The target is the sulfurtransferase complex subunit TusB from Halobacteria.

Target sequence: MLYLIDEPMADIGLRTAAGDPEAVVVLLQDGVYLTPEIDADLYAVEKDVAVRGVDLPTEIESVSYDAVVELIVENEVKNFA

Starting nanobody, numbered sequentially along the chain: QVQLQESGGGLVQPGGSLRLSCAASGRTSSIDFYSWFRQAPGKEREFVAVAFAIGGSKFYADSVQGRFTVSRDDAKNTVYLQMNSLKPEDTAVYYCAIWGRSEGFYLKPYWGQGTQVTVSA

A model of the two together, with the target as the first chain:
Amino acid sequence: MLYLIDEPMADIGLRTAAGDPEAVVVLLQDGVYLTPEIDADLYAVEKDVAVRGVDLPTEIESVSYDAVVELIVENEVKNFA
Amino acid sequence: QVQLQESGGGLVQPGGSLRLSCAASGRTSSIDFYSWFRQAPGKEREFVAVAFAIGGSKFYADSVQGRFTVSRDDAKNTVYLQMNSLKPEDTAVYYCAIWGRSEGFYLKPYWGQGTQVTVSA
């Protein structure tokens, strides 16, 4: 399951993703400030990271928006953004 | 059931402009985001643009940045792609895709049938 997460809905979004053993999380907009402590594949949108000057932890991978769109096309998606 | 119909394609000279429309019919609760893709003959489908309804974020492929603009008219349940400064390499079939909110925060995708854009001297 792909989880799109922005800061305003992050609490419910990350708790939902934590219940999914196959969770893939994409942090976008202000969600890139978060450092989720859940067992999931974690991504942050590179343009949102760069604009905000965020230093991503090693466990969070930076991705482009076109890669995010490909993930959205290829997966079932829950939107918390 | 949602049906998408693209229109506005055609033949145009380099430097010209076209506006593509993608009209959604049927009942949708909301459009969470929408995207445009294109596919030229003998090539794989490529991303053109995406827009998120909440937050208003819009993102474009590098090849179209500054020339293409996406927009939405909620009253007509229609999304648009404005294409300016068209180049021969923009020649493709253009597809719209809409992701609508469903139960449980799920997004449901709907795809259009495609409209041909041809840019030639």
């Amino acid at each position: 399951m792909l989880y799109l997460i922005d800061e305003p809905m992050a609490d419910i979004g990350l708790r939902t993703a934590a219940g999914d053993p196959e969770a893939v999380v994409v942090l976008l907009q202000d969600g890139v400030y978060l450092t989720p402590e859940i067992d999931a594949d974690l991504y942050a949108v590179e343009k949102d990271v760069a604009v905000r000057g965020v230093d991503l932890p090693t466990e969070i991978e930076s991705v482009s928006y076109d890669a995010v769109v490909e993930l959205i096309v290829e997966n079932e998606v829950k939107n918390f953004a | 059931q949602v049906q998408l119909q693209e229109s506005g394609g055609g033949l145009v000279q380099p430097g010209g402009s076209l506006r593509l429309s993608c009209a959604a019919s049927g009942r949708t609760s909301s459009i969470d985001f929408y995207s445009w893709f294109r596919q030229a003959p003998g090539k794989e489908r490529e991303f053109v643009a995406v827009a998120f309804a909440i937050g208003g974020s819009k993102f474009y492929a590098d090849s179209v940045q500054g020339r293409f603009t996406v927009s939405r008219d909620d009253a007509k349940n229609t999304v648009y792609l404005q294409m300016n400064s068209l180049k021969p390499e923009d020649t493709a079939v253009y597809y719209c895709a809409i992701w609508g909110r469903s139960e449980g925060f799920y997004l449901k995708p709907y795809w259009g049938q495609g409209t041909q854009v041809t840019v030639s001297a």

All structures and binding outcomes here were predicted by computation, and none was measured in an assay.

## Trial 1: K58T + F105Y

The nanobody's K58, in CDR2, had no stable contact. F105, in CDR3, lay against target M9, I12 and F80 and hydrogen-bonded backbone to backbone with target N79. The predicted effect was neutral, so the starting design remained the reference. T58 stayed clear of the target, while Y105 kept the old contacts and added K78, suggesting room for a hydroxyl on the ring.

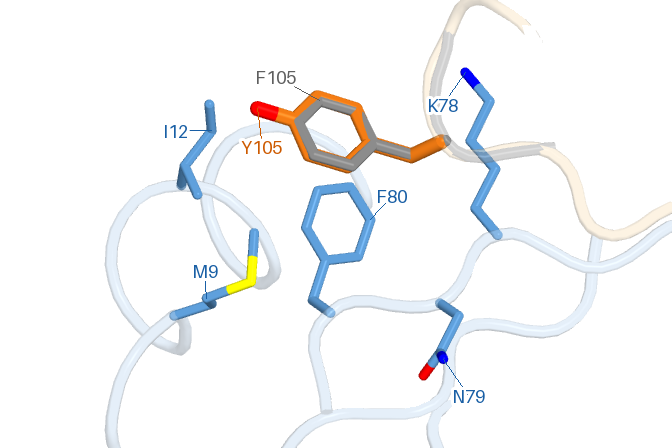
F105Y beside target M9, I12, K78, N79 and F80, with the old side chain gray, the new one orange and target residues blue. Throughout, dashed lines are the polar contacts of just the one model drawn; only those that persist from model to model count as bonds in the text.

## Trial 2: F33N + F59W + L107F

F33 in CDR1 touched target I72, and F59 in CDR2 rested on target K47 and Y65. L107 in CDR3 paired its backbone with the target's strand at V77, its side chain lying against V77 and N79. Together the mutations had a strongly negative predicted effect. No reliable binding mode emerged, so neither the polar substitution nor the larger rings could be singled out.

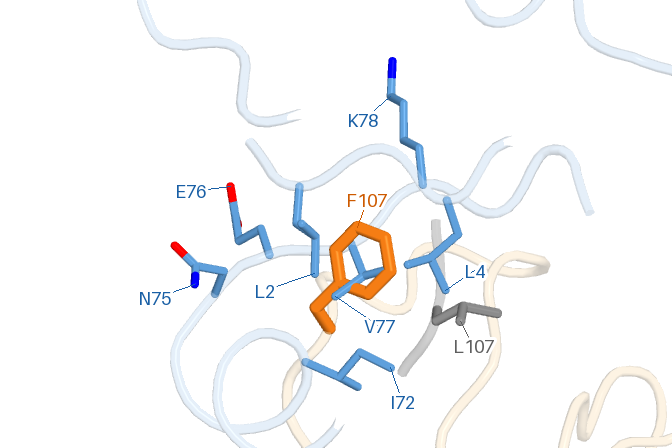
L107F, overlaid on the reference pose, near target I72, E76, V77 and K78.

## Trial 3: S35K + F59Y + F105H

S35 in CDR1 had no lasting contact, F59 met target K47 and Y65, and F105 covered target M9, I12 and F80. The predicted effect was again strongly negative, and the nanobody could not be placed confidently. A long, charged lysine may fit poorly beside the hydrophobic binding face, though either ring change could have contributed.

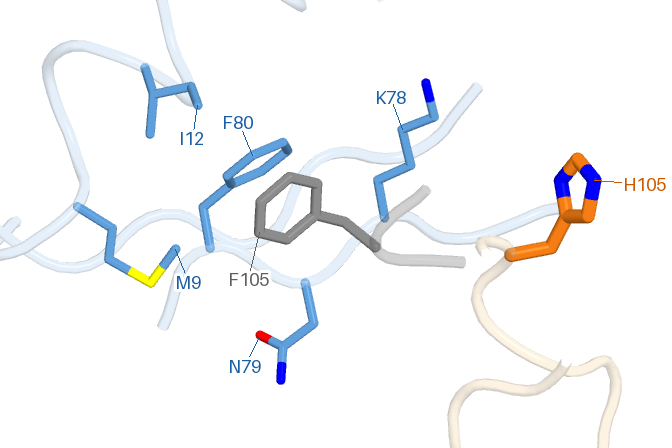
F105H, overlaid on the reference pose, with target M9, I12, N79 and F80.

## Trial 4: S35V + W99N

This trial changed the noncontacting S35 along with W99, the CDR3 residue covering I72 and V73 on a target helix. The prediction was negative, with an uncertain pose. Asparagine probably could not replace the indole's broad nonpolar surface, although S35V was not tested separately.

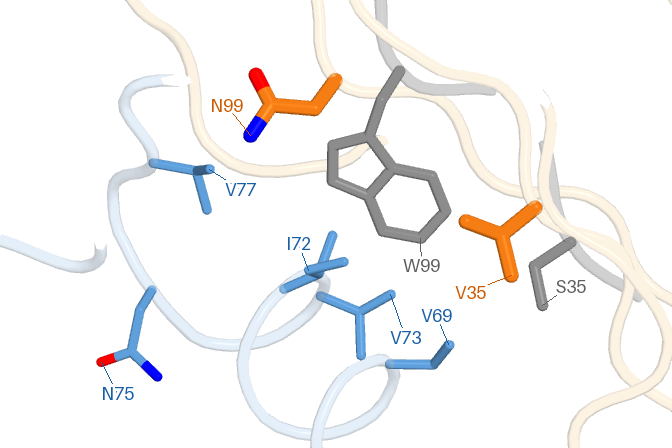
W99N and S35V near target V69, I72 and V73.

## Trial 5: F52V + Y106F + L107N

F52 in CDR2 leaned on target Y65, Y106 in CDR3 on target M1 and K78, and L107 on target V77 and N79. A large negative effect was predicted, and no dependable pose was found. Shrinking residue 52 and making 107 polar may have removed hydrophobic contact on both the helix and the strand.

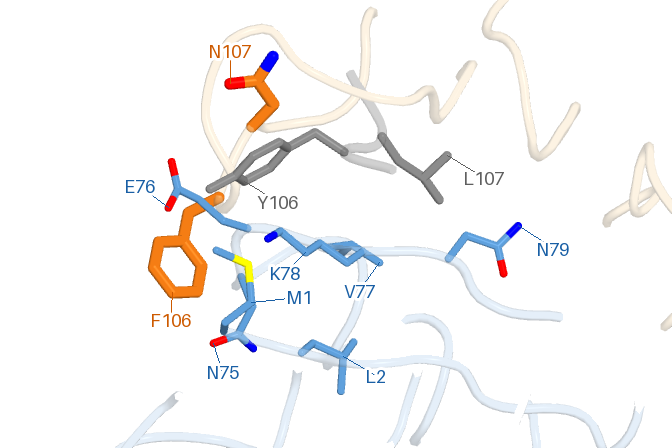
Y106F and L107N, overlaid on the reference pose, with target M1, V77, K78 and N79.

## Trial 6: F59L + L107W

Here the ring against target K47 and Y65 became aliphatic, and the leucine beside target V77 became aromatic. The predicted effect was strongly negative, with the placement unresolved. Since smaller and larger replacements for L107 had both accompanied large losses, the strand may need leucine's particular shape, but F59L was also a suspect.

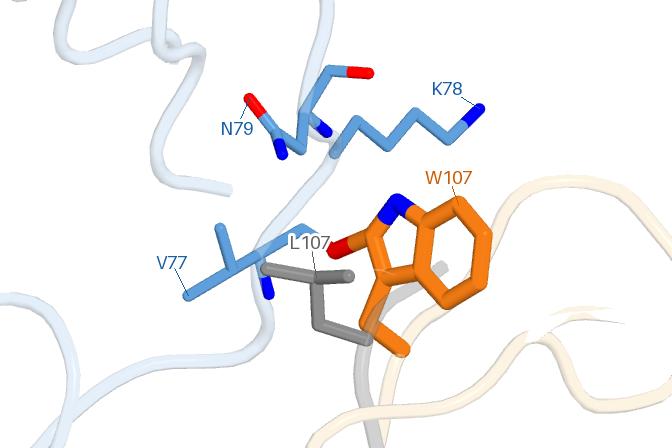
L107W beside target V77, K78 and N79.

## Trial 7: D32E + F52W + F105H

D32 in CDR1 hydrogen-bonded to target N79, F52 touched target Y65, and F105 sat over target M9, I12 and F80. The predicted effect was neutral, and the reference stood. E32 kept the hydrogen bond, while W52 only grazed target L28. H105 lost I12 but retained M9, F80 and the backbone pairing, adding a hydrogen bond to the N79 backbone. Histidine thus seemed tolerable here, pointing to S35K or F59Y in trial 3.

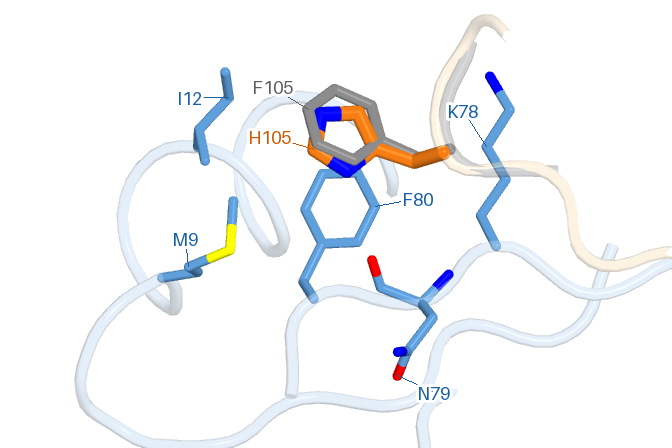
F105H among target M9, I12, N79 and F80.

## Trial 8: F105I + L107F

Both original residues held the CDR3 backbone against the target strand, F105 at N79 and L107 at V77. Changing them had a strongly negative predicted effect and left no trustworthy pose. Both replacements were hydrophobic, so shape was the likelier problem: 105 lost its flat ring and 107 gained one.

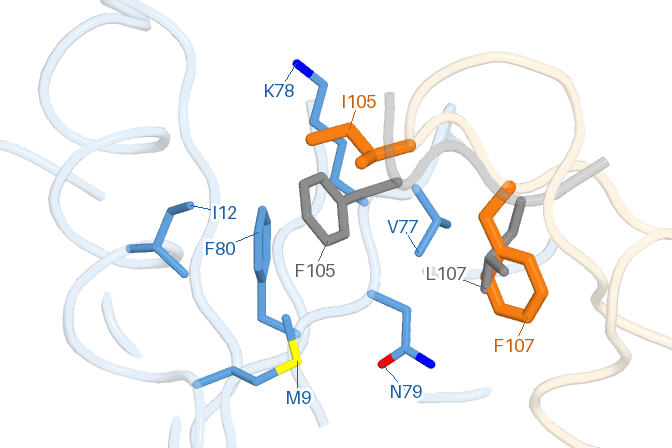
F105I and L107F with target M9, I12, V77, N79 and F80.

## Trial 9: D32T + F52R

These mutations replaced the carboxylate bonded to target N79 and the ring against target Y65. The predicted effect came out negative, without a reliable placement. Threonine may not reach N79 as aspartate and glutamate did, and arginine may suit a nonpolar surroundings less well than an aromatic ring does.

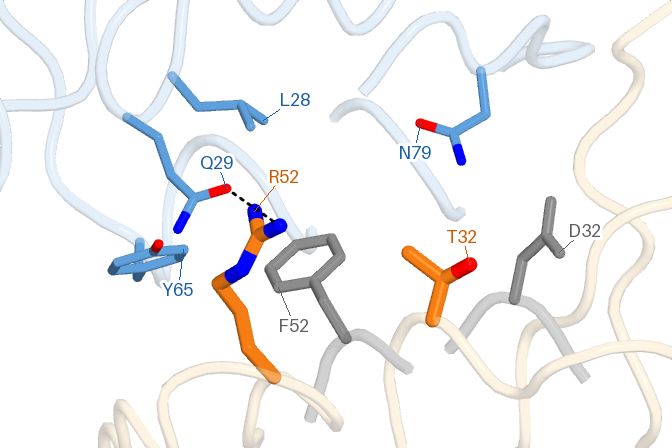
F52R and D32T near target L28, Q29, Y65 and N79.

## Trial 10: F59M + Y106D + L107Y

F59 had rested on target K47 and Y65, Y106 on target M1 and K78, and L107 on target V77 and N79. For this combination the prediction was strongly negative, and the pose was unresolved. Any attraction between D106 and target K78 apparently could not offset two lost rings and the added bulk at 107.

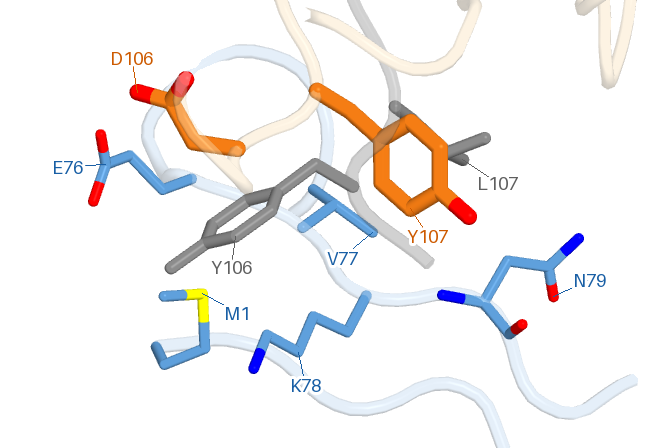
L107Y and Y106D, overlaid on the reference pose, with target M1, V77, K78 and N79.

## Trial 11: D32G + F59P

D32 supplied a hydrogen bond to target N79, and F59 covered target K47 and Y65. The predicted effect was negative, again with no convincing pose. Glycine has no side chain to make that bond, and proline could have distorted the nanobody's strand besides removing the ring.

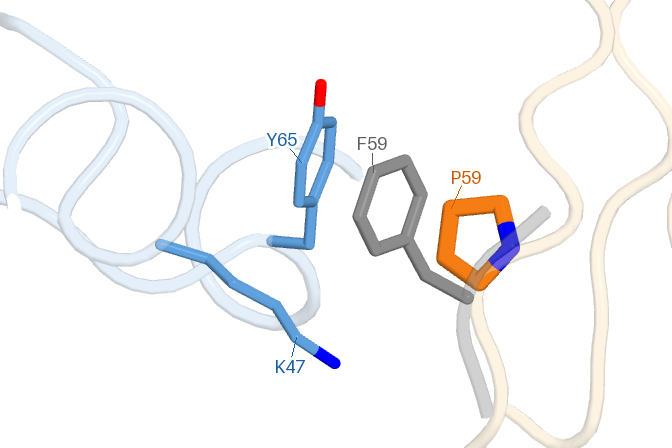
F59P, overlaid on the reference pose, near target K47 and Y65.

## Trial 12: F33I + G55D + K58L

F33 touched target I72, G55 in CDR2 brushed target Q29, and K58 had no stable partner. The predicted effect was strongly positive, and this design became the reference. I33 kept I72, D55 still only brushed Q29, and L58 made no steady contact. The nanobody's F52 now also reached I72, so a smaller residue 33 may have let the helix settle closer. The contacts did not fully explain so large a gain.

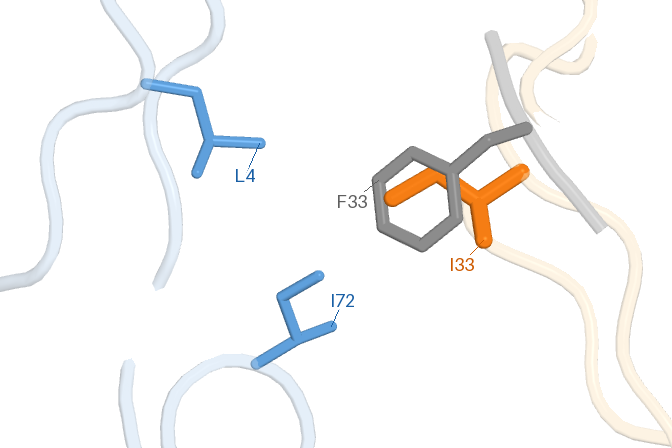
F33I beside target L4 and I72.

## Trial 13: A53V + G104D + F105Y

A53 in CDR2 had no steady contact, and G104 in CDR3 just reached target K78. In the new reference, F105 touched target M9, I12, K78 and F80. The prediction was positive, and all three mutations were carried forward. D104 formed a salt bridge with K78, Y105 gave up K78 but kept its other contacts, and V53 stayed off the target. The salt bridge was the likeliest cause, since F105Y had been part of a neutral pair earlier.

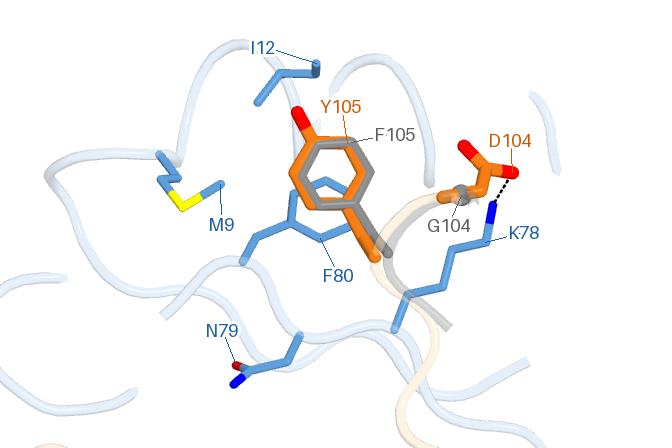
F105Y and G104D with target M9, I12, K78, N79 and F80.

## Trial 14: S57T + G100F

S57 in CDR2 hydrogen-bonded to target K47 in this reference, while G100 in CDR3 made no stable contact. With a positive predicted effect, the variant became the reference. T57 bonded to target Q29 instead and lay against Y65, plausibly helped by its extra methyl. F100 found no steady target partner, though it might have shaped the loop.

Elsewhere, framework W111 gained target V73, and the nanobody's D55 was no longer close to the like-charged target D48. Its I33 and I54 lost target I72 and A81, respectively, suggesting a small shift in seating.

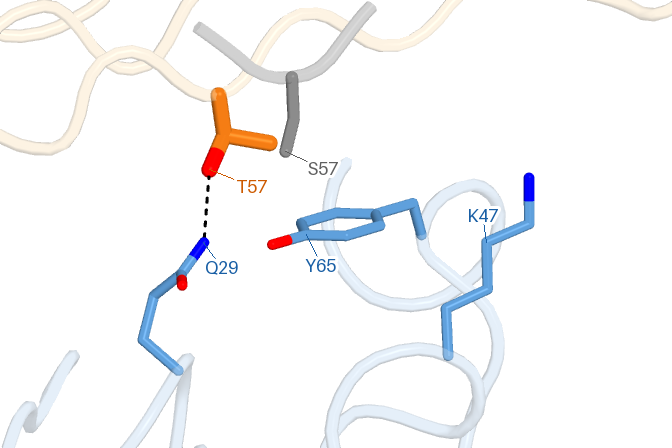
S57T near target Q29, K47 and Y65.

## Trial 15: F59H + Y106W

F59 now lay against target Y65 and D66, and Y106 against target M1 and K78. The predicted effect was negative, so neither mutation was kept. H59 retained Y65 and hydrogen-bonded to D66, while W106 added target E76. The nanobody's I33 and I54 regained their contacts, but T57 lost its bond to target Q29 and W111 lost target V73. The new contacts may have cost the previous seating.

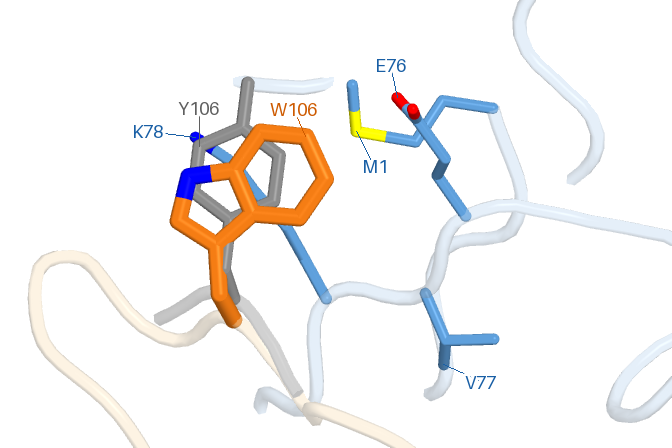
Y106W with target M1, E76, V77 and K78.

## Trial 16: F52Y + T57F + F59K

All three original residues touched target Y65. F52 also met target I72, T57 bonded to Q29, and F59 touched D66. The predicted effect was negative, leaving the reference unchanged. Y52 only skimmed target L4, and F57 and K59 kept just Y65, with no salt bridge from the lysine to D66. Reduced helix coverage and the lost hydrogen bond probably both mattered.

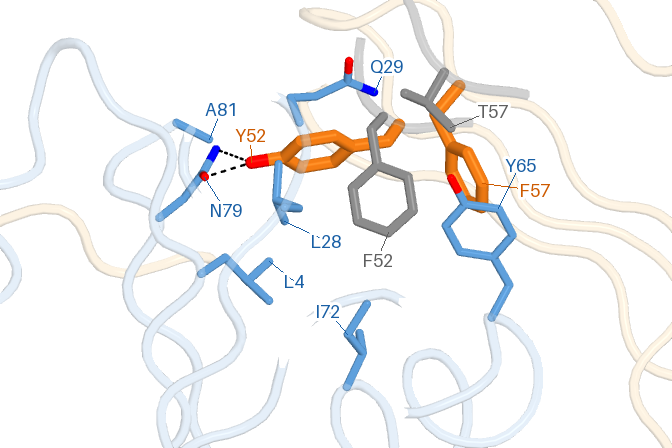
F52Y and T57F near target L4, Q29, Y65 and I72.

## The best design and what the predictions favor

The best design came from trial 14 and carried F33I + A53V + G55D + S57T + K58L + G100F + G104D + F105Y. It had a confidently modelled interface and a strongly positive predicted effect relative to the start.

Final sequence: QVQLQESGGGLVQPGGSLRLSCAASGRTSSIDIYSWFRQAPGKEREFVAVAFVIDGTLFYADSVQGRFTVSRDDAKNTVYLQMNSLKPEDTAVYYCAIWFRSEDYYLKPYWGQGTQVTVSA

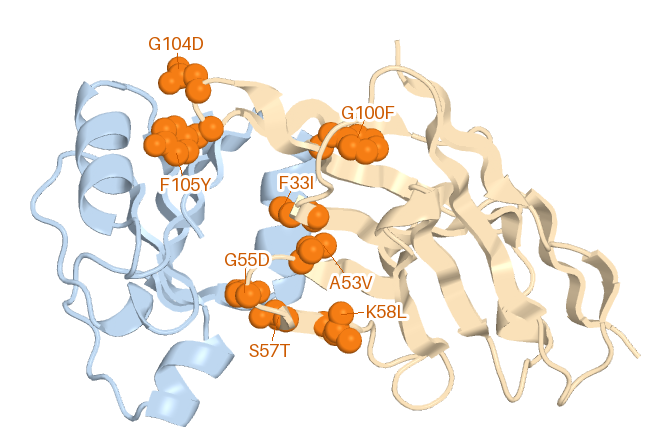
The final complex, with the target pale blue, the nanobody pale orange and the mutated side chains as orange spheres.

The predictions favor hydrophobic cover for the target helix at Y65, V69, I72 and V73, supplied by the nanobody's F37, F47, V50, F52, F59, W99 and W111. They also favor CDR3 backbone pairing with target V77 and N79, using leucine at 107, tyrosine at 106 and a flat ring at 105 over target M9, I12 and F80.

Around this core, the predictions favor acidic side chains at 104 for target K78 and at 32 for target N79, and threonine at 57 for target Q29 and Y65. The trio of I33, D55 and L58 is worth keeping together, since its gain was never separated.

The predictions argue most consistently against replacing L107 or F59, as every variant doing so fared worse. They also caution against changing S35 or giving up the rings at 52, 99 and 105. Because mutations always came in groups, these are inferences from patterns, and an extra hydrogen bond or contact did not guarantee better predicted binding.